Side-chain changes in a minibinder for a DUF4878 domain-containing protein

The target is a DUF4878 domain-containing protein from Planctomycetia.

Target sequence: MMRITVLCLLTAFLFGCGDKKSELPDMGGDDGRAVAELVEEMSDATSNTKKLNKLFANGSKPPELSKLKGCMFYIVGKPTVSGTSAEAKVKIDKGAQSSEKDWTFEKVGDKWKIKTAPL

Starting binder sequence: QSRLEREAINFAREIVVLAKTAPKEEIYARMREFLRYLKENYSAEEFREIALLTLDYLERLAEAAGIDAKSIAERLALYFASRAREPESQ

Folding the sequences together gives this model.
């Protein structure tokens, strides 16, 4: 029965309500944000080979489109970035099923790309 | 109302409507569309302002509508965070 108080506190804590409204979740700077964006863009690439290939590093093979059908991808927490390599936990939803997998990324020049994306 | 505030209010209203009638996949796809639109049309600072206003208005509008939008708001906050790039990084 603390829904109103808890909601206000959660909103202030999570969404910066009051003095904290100026904050979004931390993704670890530009590198972490780029990695998170790649994960989220996979949800829109599941039926478009050209979009899918653009997200992956040269020489890396994206999953087959048949395995991507109906999947939604979500970053879980902050990516771990080390130089030109990164890892992130990815929640994968397909219908009522949900799993988490570790994805790897590499930075080539100024651009991040997916290296491995296990399903 | 500023242009930035109008963007935030209009999208927050749209999300509340979708929360009543649409599956999560449709809601989240609309969120990603909105984020691409904002990134194409606003500076990084304007993007961040719209993002925070949207989350605030979503909370207010969901409460007024009697809808529990906590999980939807949390997802939207992560979507905003993943797309909020610094301007010089382009």
């Amino acid at each position: 029965m603390m829904r109103i108080t808890v909601l206000c506190l959660l909103t202030a804590f999570l969404f910066g309500c009051g003095d904290k409204k100026s904050e979004l979740p931390d993704m670890g700077g530009d590198d972490g944000r780029a990695v998170a964006e790649l994960v989220e863009e996979m949800s829109d690439a599941t039926s478009n080979t050209k979009k899918l290939n653009k997200l992956f590093a040269n020489g890396s093979k994206p999953p087959e489109l048949s395995k991507l059908k109906g999947c939604m991808f979500y970053i879980v927490g902050k990516p771990t970035v080390s130089g030109t390599s990164a890892e992130a936990k990815v929640k994968i939803d397909k219908g009522a099923q949900s799993s988490e997998k570790d994805w790897t990324f590499e930075k080539v020049g100024d651009k991040w790309k997916i290296k491995t994306a296990p399903l | 109302q500023s242009r930035l505030e109008r963007e935030a209010i209009n999208f927050a209203r749209e999300i509340v409507v979708l929360a009543k009638t649409a599956p999560k996949e449709e809601i989240y796809a609309r969120m990603r569309e909105f984020l691409r639109y904002l990134k194409e049309n606003y500076s990084a600072e304007e993007f961040r302002e719209i993002a925070l206003l949207t989350l605030d208005y979503l909370e207010r509008l969901a409460e007024a509508a009697g809808i529990d939008a906590k999980s939807i708001a949390e997802r939207l906050a992560l979507y905003f965070a993943s797309r909020a790039r610094e301007p010089e990084s382009q």

All structures and binding outcomes here are computed predictions, not experimental observations.

Trial 1. The starting binder, the first reference, receives tyrosine in place of both Arg75 and Arg83 in helix 4. Arg75 pairs with target Glu40 and touches Tyr74; Arg83 pairs with target Glu41 and touches Glu37. One would expect this variant to bind more tightly, and it becomes the reference. In a shifted pose, Tyr75 meets target Tyr74 and hydrogen-bonds to Lys91, while Tyr83 lies against target Glu37, Glu40 and Glu41, hydrogen-bonding to the last. Ring packing may repay the lost salt bridges, though neither change can be credited alone.

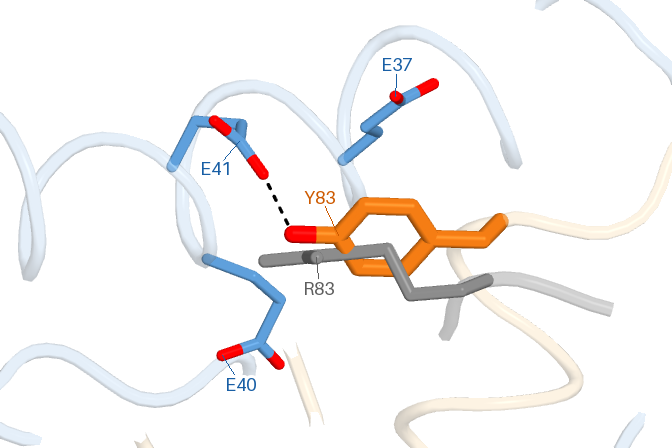
Tyrosine (orange) in place of binder Arg83 (gray), with target Glu37, Glu40 and Glu41 (blue). Throughout, dashed lines are the polar contacts of just the one model drawn; some don't hold up in repeat predictions, and the text doesn't count them.

Trial 2. Asparagine goes in place of Leu52, which rests on target Lys21 through Leu24 from helix 3. The variant is expected to surpass the reference in binding, and the change is kept. Asn52 only grazes target Lys21, and the binder moves: its Leu78 reaches target Met27 and Ile75, while its Tyr75 loses the hydrogen bond. The benefit may come from this repositioning.

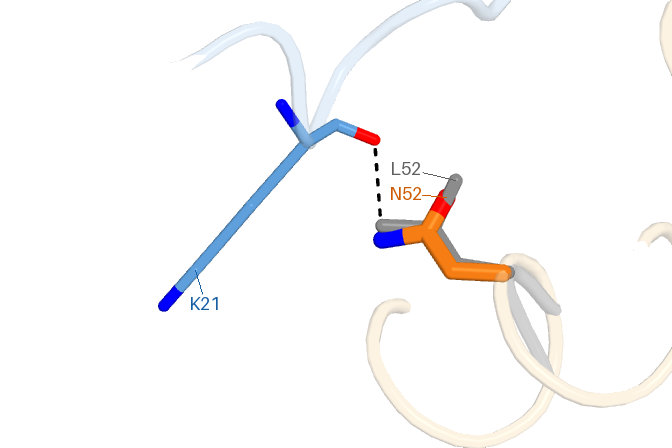
Asparagine in place of Leu52, with target Lys21 and the old binder overlaid on the new pose.

Trial 3. Proline goes in place of Glu86, a loop residue that forms a salt bridge with target Arg33 and a backbone hydrogen bond with Asp30. In the prediction, the variant performs far worse than the reference. Pro86 merely touches target Asp30, and the pose shifts. Proline has neither a charge nor a backbone NH, which probably explains the loss.

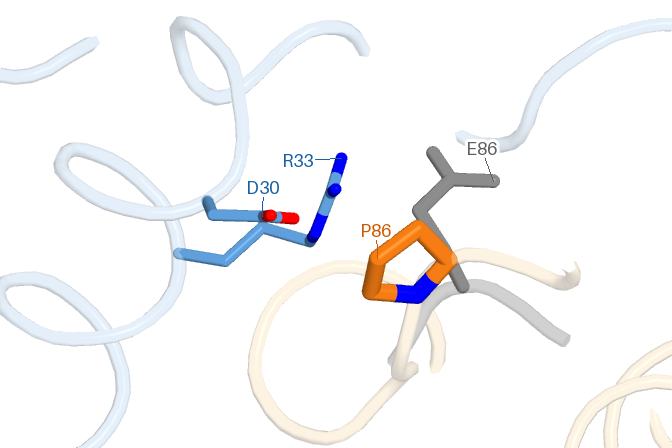
Proline in place of Glu86, with target Asp30 and Arg33.

Trial 4. Arginine in place of Tyr83, which contacts target Glu37 and Glu41, accompanies proline in place of Glu86, the partner of target Asp30 and Arg33. The variant is predicted to lose much of its affinity. It cannot be placed reliably on the target. Pro86 is damaging by itself, so the effect of Arg83 is unresolved.

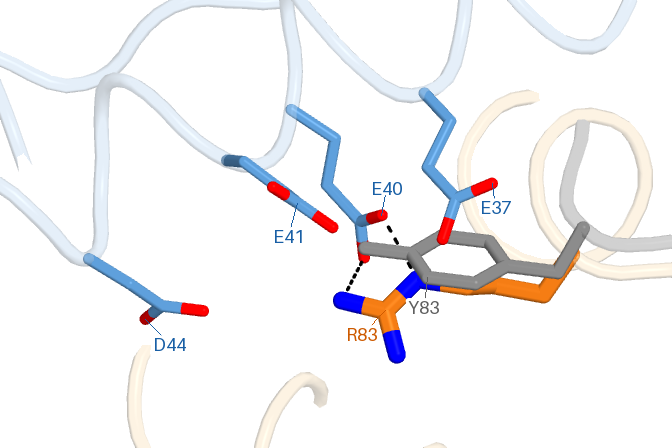
Arginine in place of Tyr83, with target Glu37, Glu40, Glu41 and Asp44.

Trial 5. Glutamine goes in place of binder Tyr75, which leans on target Tyr74. The change greatly improves predicted binding and is carried forward. Gln75 keeps that contact, binder Tyr83 regains target Glu40, and binder Arg85 settles against target Asp30 and Arg33, although binder Leu78 leaves target Met27 and Ile75. A slimmer, neutral side chain may let helix 4 and the following loop seat better.

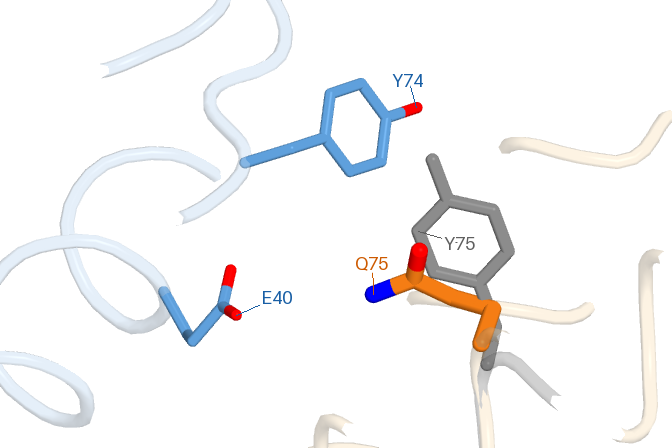
Glutamine in place of Tyr75, with target Glu40 and Tyr74.

Trial 6. Phenylalanine goes in place of Arg60, a helix 3 residue that brushes target Arg3 and Val6. The modelled hold on the target is about unchanged, so the reference stands. Phe60 finds no lasting contact, suggesting that this position is peripheral.

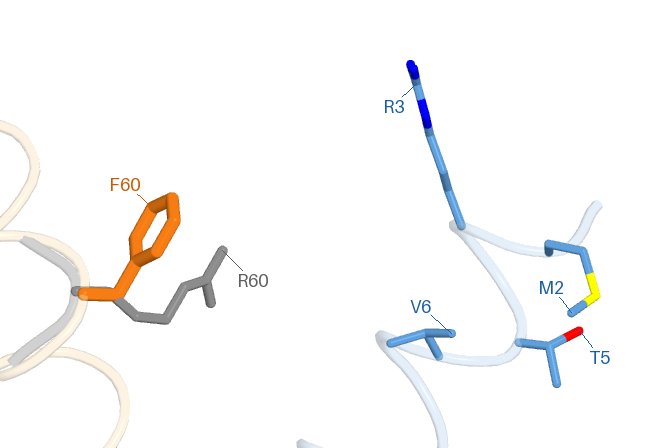
Phenylalanine in place of Arg60, with target Met2, Arg3, Thr5 and Val6.

Trial 7. Helix 4 receives alanine in place of Ser82, which sits against target Ala36. One would expect binding about as tight as that of the reference, which is retained. Ala82 makes the same contact, though binder Tyr83 slips off target Glu40. The serine hydroxyl appears dispensable.

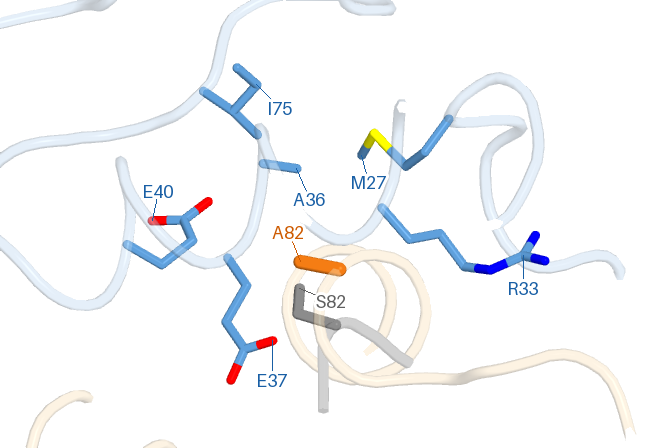
Alanine in place of Ser82, with target Met27, Arg33, Ala36, Glu37, Glu40 and Ile75.

Trial 8. Proline goes in place of Glu63, which has no stable target contact from helix 3, and methionine in place of Leu78, which touches target Pro25. The variant is expected to roughly equal the reference and is not adopted. Pro63 also lacks a partner, while Met78 spans target Pro25 and Met27. Methionine plausibly fills the same nonpolar role as leucine.

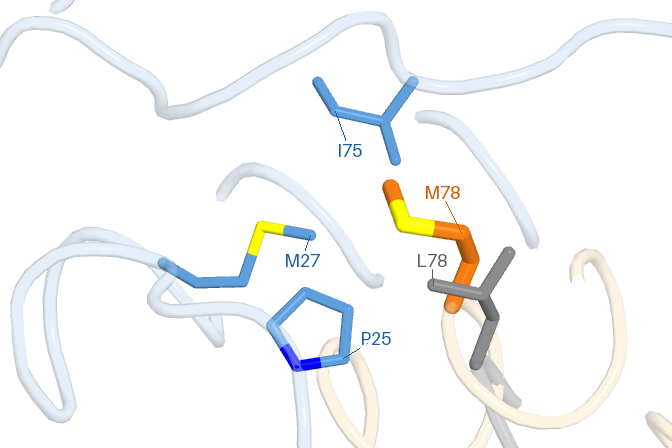
Methionine in place of Leu78, with target Pro25, Met27 and Ile75.

Trial 9. Methionine goes in place of Arg36 in helix 2, and proline in place of Ala84 in the loop. Arg36 forms salt bridges with target Glu41 and Asp44, and Ala84 makes a backbone hydrogen bond to target Arg33. The variant is computed to perform far worse than the reference. Its pose is uncertain; the lost charge, a constrained loop or both could be responsible.

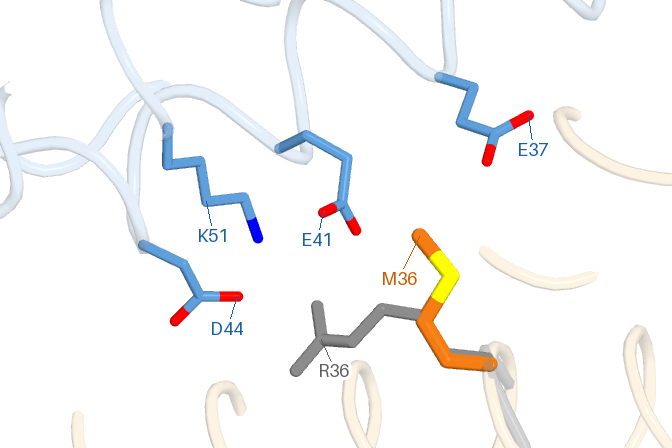
Methionine in place of Arg36, overlaid on the earlier pose, with target Glu37, Glu41, Asp44 and Lys51.

Trial 10. Lysine goes in place of Arg36, the partner of target Glu41 and Asp44. The variant loses a large measure of predicted affinity. Lys36 keeps the salt bridges, but the pose shifts and binder Arg85 no longer rests on target Arg33 and Ala34. Charge alone seems insufficient: arginine's reach and broad guanidinium group may set the binder's position.

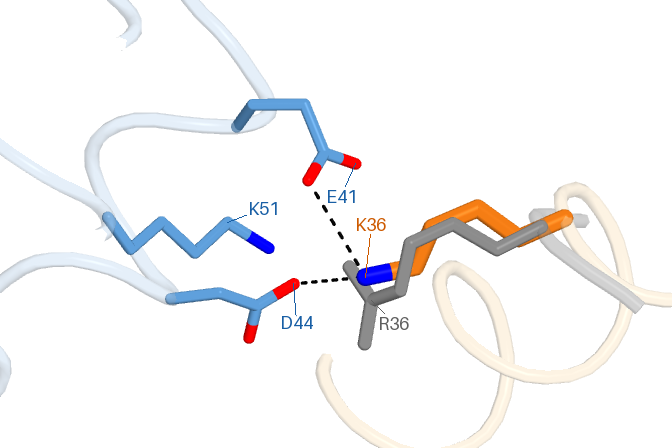
Lysine in place of Arg36, with target Glu41, Asp44 and Lys51.

Trial 11. Glutamate goes in place of Asn52, now without a regular target contact, and leucine in place of Arg60, which skims target Arg3 and Val6. The pair has essentially no effect on predicted binding and is not kept. Neither new side chain engages the target steadily, which probably accounts for the tolerance.

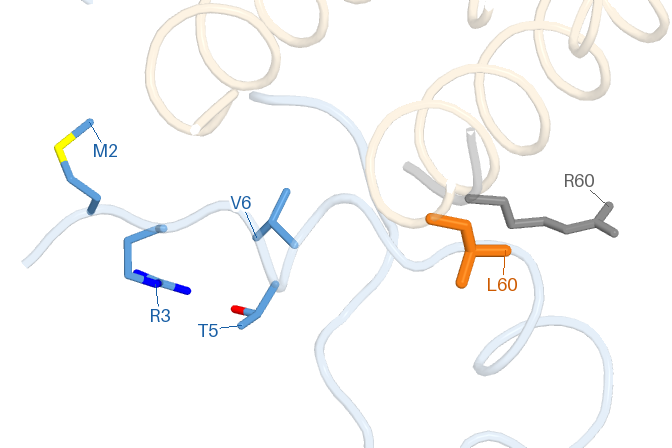
Leucine in place of Arg60, with target Met2, Arg3, Thr5 and Val6.

Trial 12. Helix 4 receives leucine in place of Ala77, which scarcely reaches target Leu24 and Pro25. The computed hold stays about the same, and the reference remains. Leu77 presses against both residues, but binder Leu78 loses target Pro25 and binder Arg85 loses target Ala34. The larger side chain seems to trade contacts rather than add them.

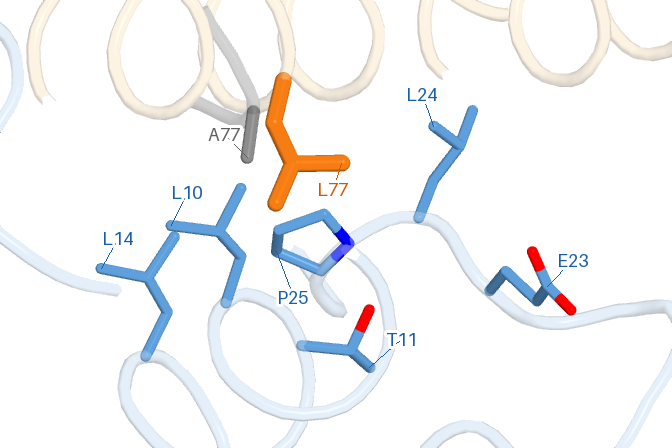
Leucine in place of Ala77, with target Leu10, Thr11, Leu14, Glu23, Leu24 and Pro25.

Trial 13. Histidine goes in place of Arg32, which forms a salt bridge from helix 2 to target Asp44, and tyrosine in place of Arg60, near target Arg3 and Val6. One would expect far weaker binding than with the reference. No dependable pose emerges. Because position 60 tolerates other changes, the lost Arg32 salt bridge is the likelier cause, although it is not tested alone.

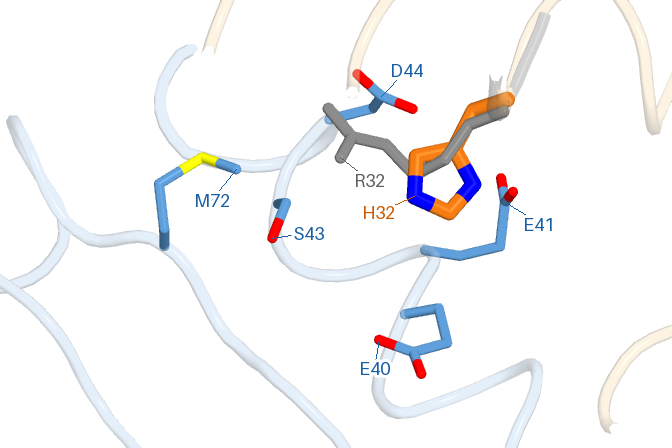
Histidine in place of Arg32, overlaid on the earlier pose, with target Glu40, Glu41, Ser43, Asp44 and Met72.

Trial 14. Aspartate goes in place of Leu78, which lies on target Pro25. The variant is expected to fall far short of the reference. Its contacts cannot be assigned with confidence, but a short, charged side chain is probably costly to bury against a nonpolar patch that accepts leucine or methionine.

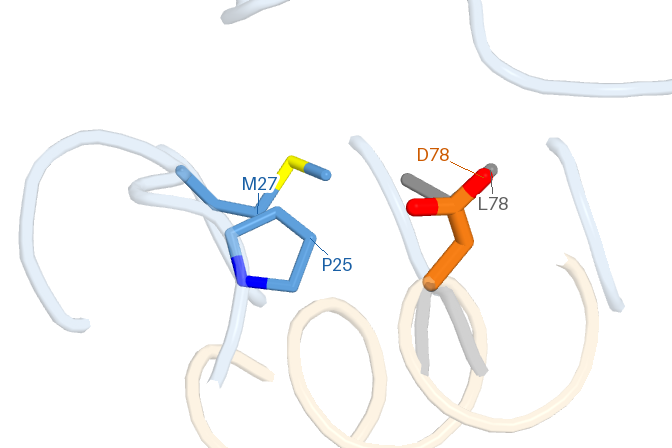
Aspartate in place of Leu78, overlaid on the earlier pose, with target Pro25 and Met27.

Trial 15. Alanine goes in place of Leu53, a helix 3 residue with no consistent target contact, and asparagine in place of Tyr83, which covers target Glu37, Glu40 and Glu41. As modelled, the variant performs far worse than the reference. In a shifted pose, binder Asn83 and Ser82 hydrogen-bond to target Glu40, and binder Arg36 loses its salt bridge to target Glu41. The new bonds apparently cannot replace the ring's packing, though Ala53 might also disturb the binder's fold.

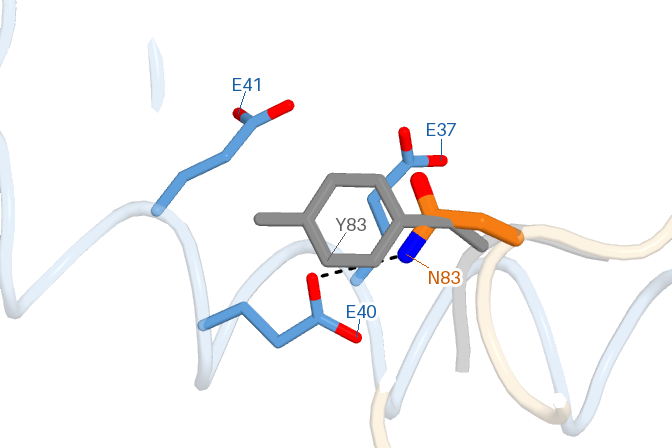
Asparagine in place of Tyr83, with target Glu37, Glu40 and Glu41.

Trial 16. Helix 4 receives alanine in place of Leu78 and tryptophan in place of Phe80, which touch target Pro25 and Leu24 respectively. Predicted affinity drops steeply. The binder's placement is unresolved; alanine may leave a gap, tryptophan may crowd the site, or both.

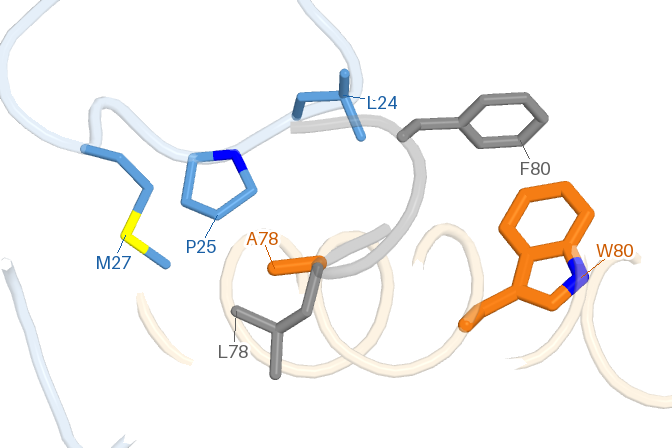
Alanine in place of Leu78 and tryptophan in place of Phe80, with target Leu24, Pro25 and Met27.

Trial 17. Glycine goes in place of Ala84, which makes a backbone hydrogen bond to target Arg33. The change has no appreciable effect on predicted binding and is not adopted. Gly84 preserves the bond, so the methyl group seems to matter little.

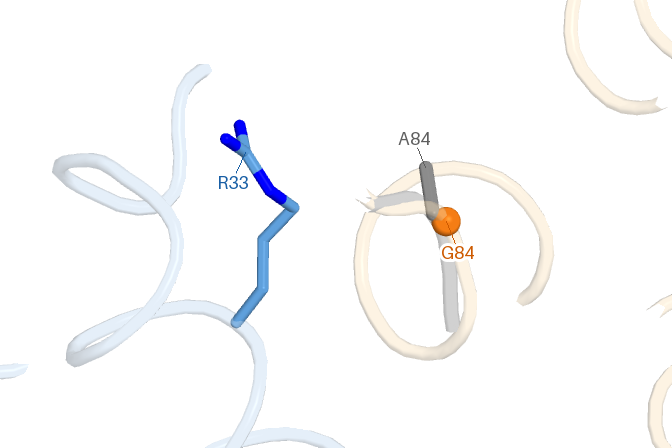
Glycine in place of Ala84, with target Arg33.

The best design is that of trial 5, which carries Asn52, Gln75 and Tyr83 and is predicted to bind far better than the starting binder.

Final binder sequence: QSRLEREAINFAREIVVLAKTAPKEEIYARMREFLRYLKENYSAEEFREIANLTLDYLERLAEAAGIDAKSIAEQLALYFASYAREPESQ

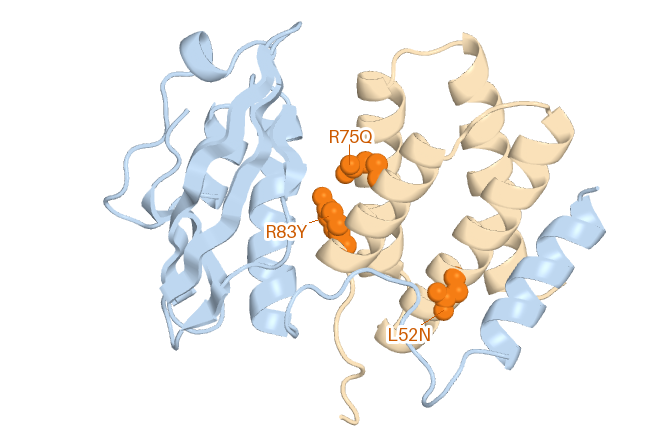
The final complex, with the target pale blue, the binder pale orange and the side chains that differ from the start as orange spheres.

The predictions favor a binder that meets the target's acidic helix with both charge and packing. On binder helix 2, they favor arginine at 36, facing target Glu41 and Asp44, and probably at 32, facing target Asp44. On helix 4, they favor glutamine over tyrosine at 75, beside target Tyr74, and probably tyrosine at 83, across target Glu37, Glu40 and Glu41. The target's nonpolar Leu24, Pro25 and Met27 are well served by leucine or methionine at binder position 78, alongside Phe80 and Ala81. In the binder's loop, glutamate at 86 and a backbone hydrogen bond at 84 engage target Arg33.

The predictions disfavor lysine at binder position 36, aspartate at 78 and proline at 86. His32, Met36, Ala78, Trp80, Asn83 and Pro84 in the binder are suspect, but appear only in paired changes. With the final design as the base, the changes tried at 52, 60, 63, 77 and 82 offer no predicted gain.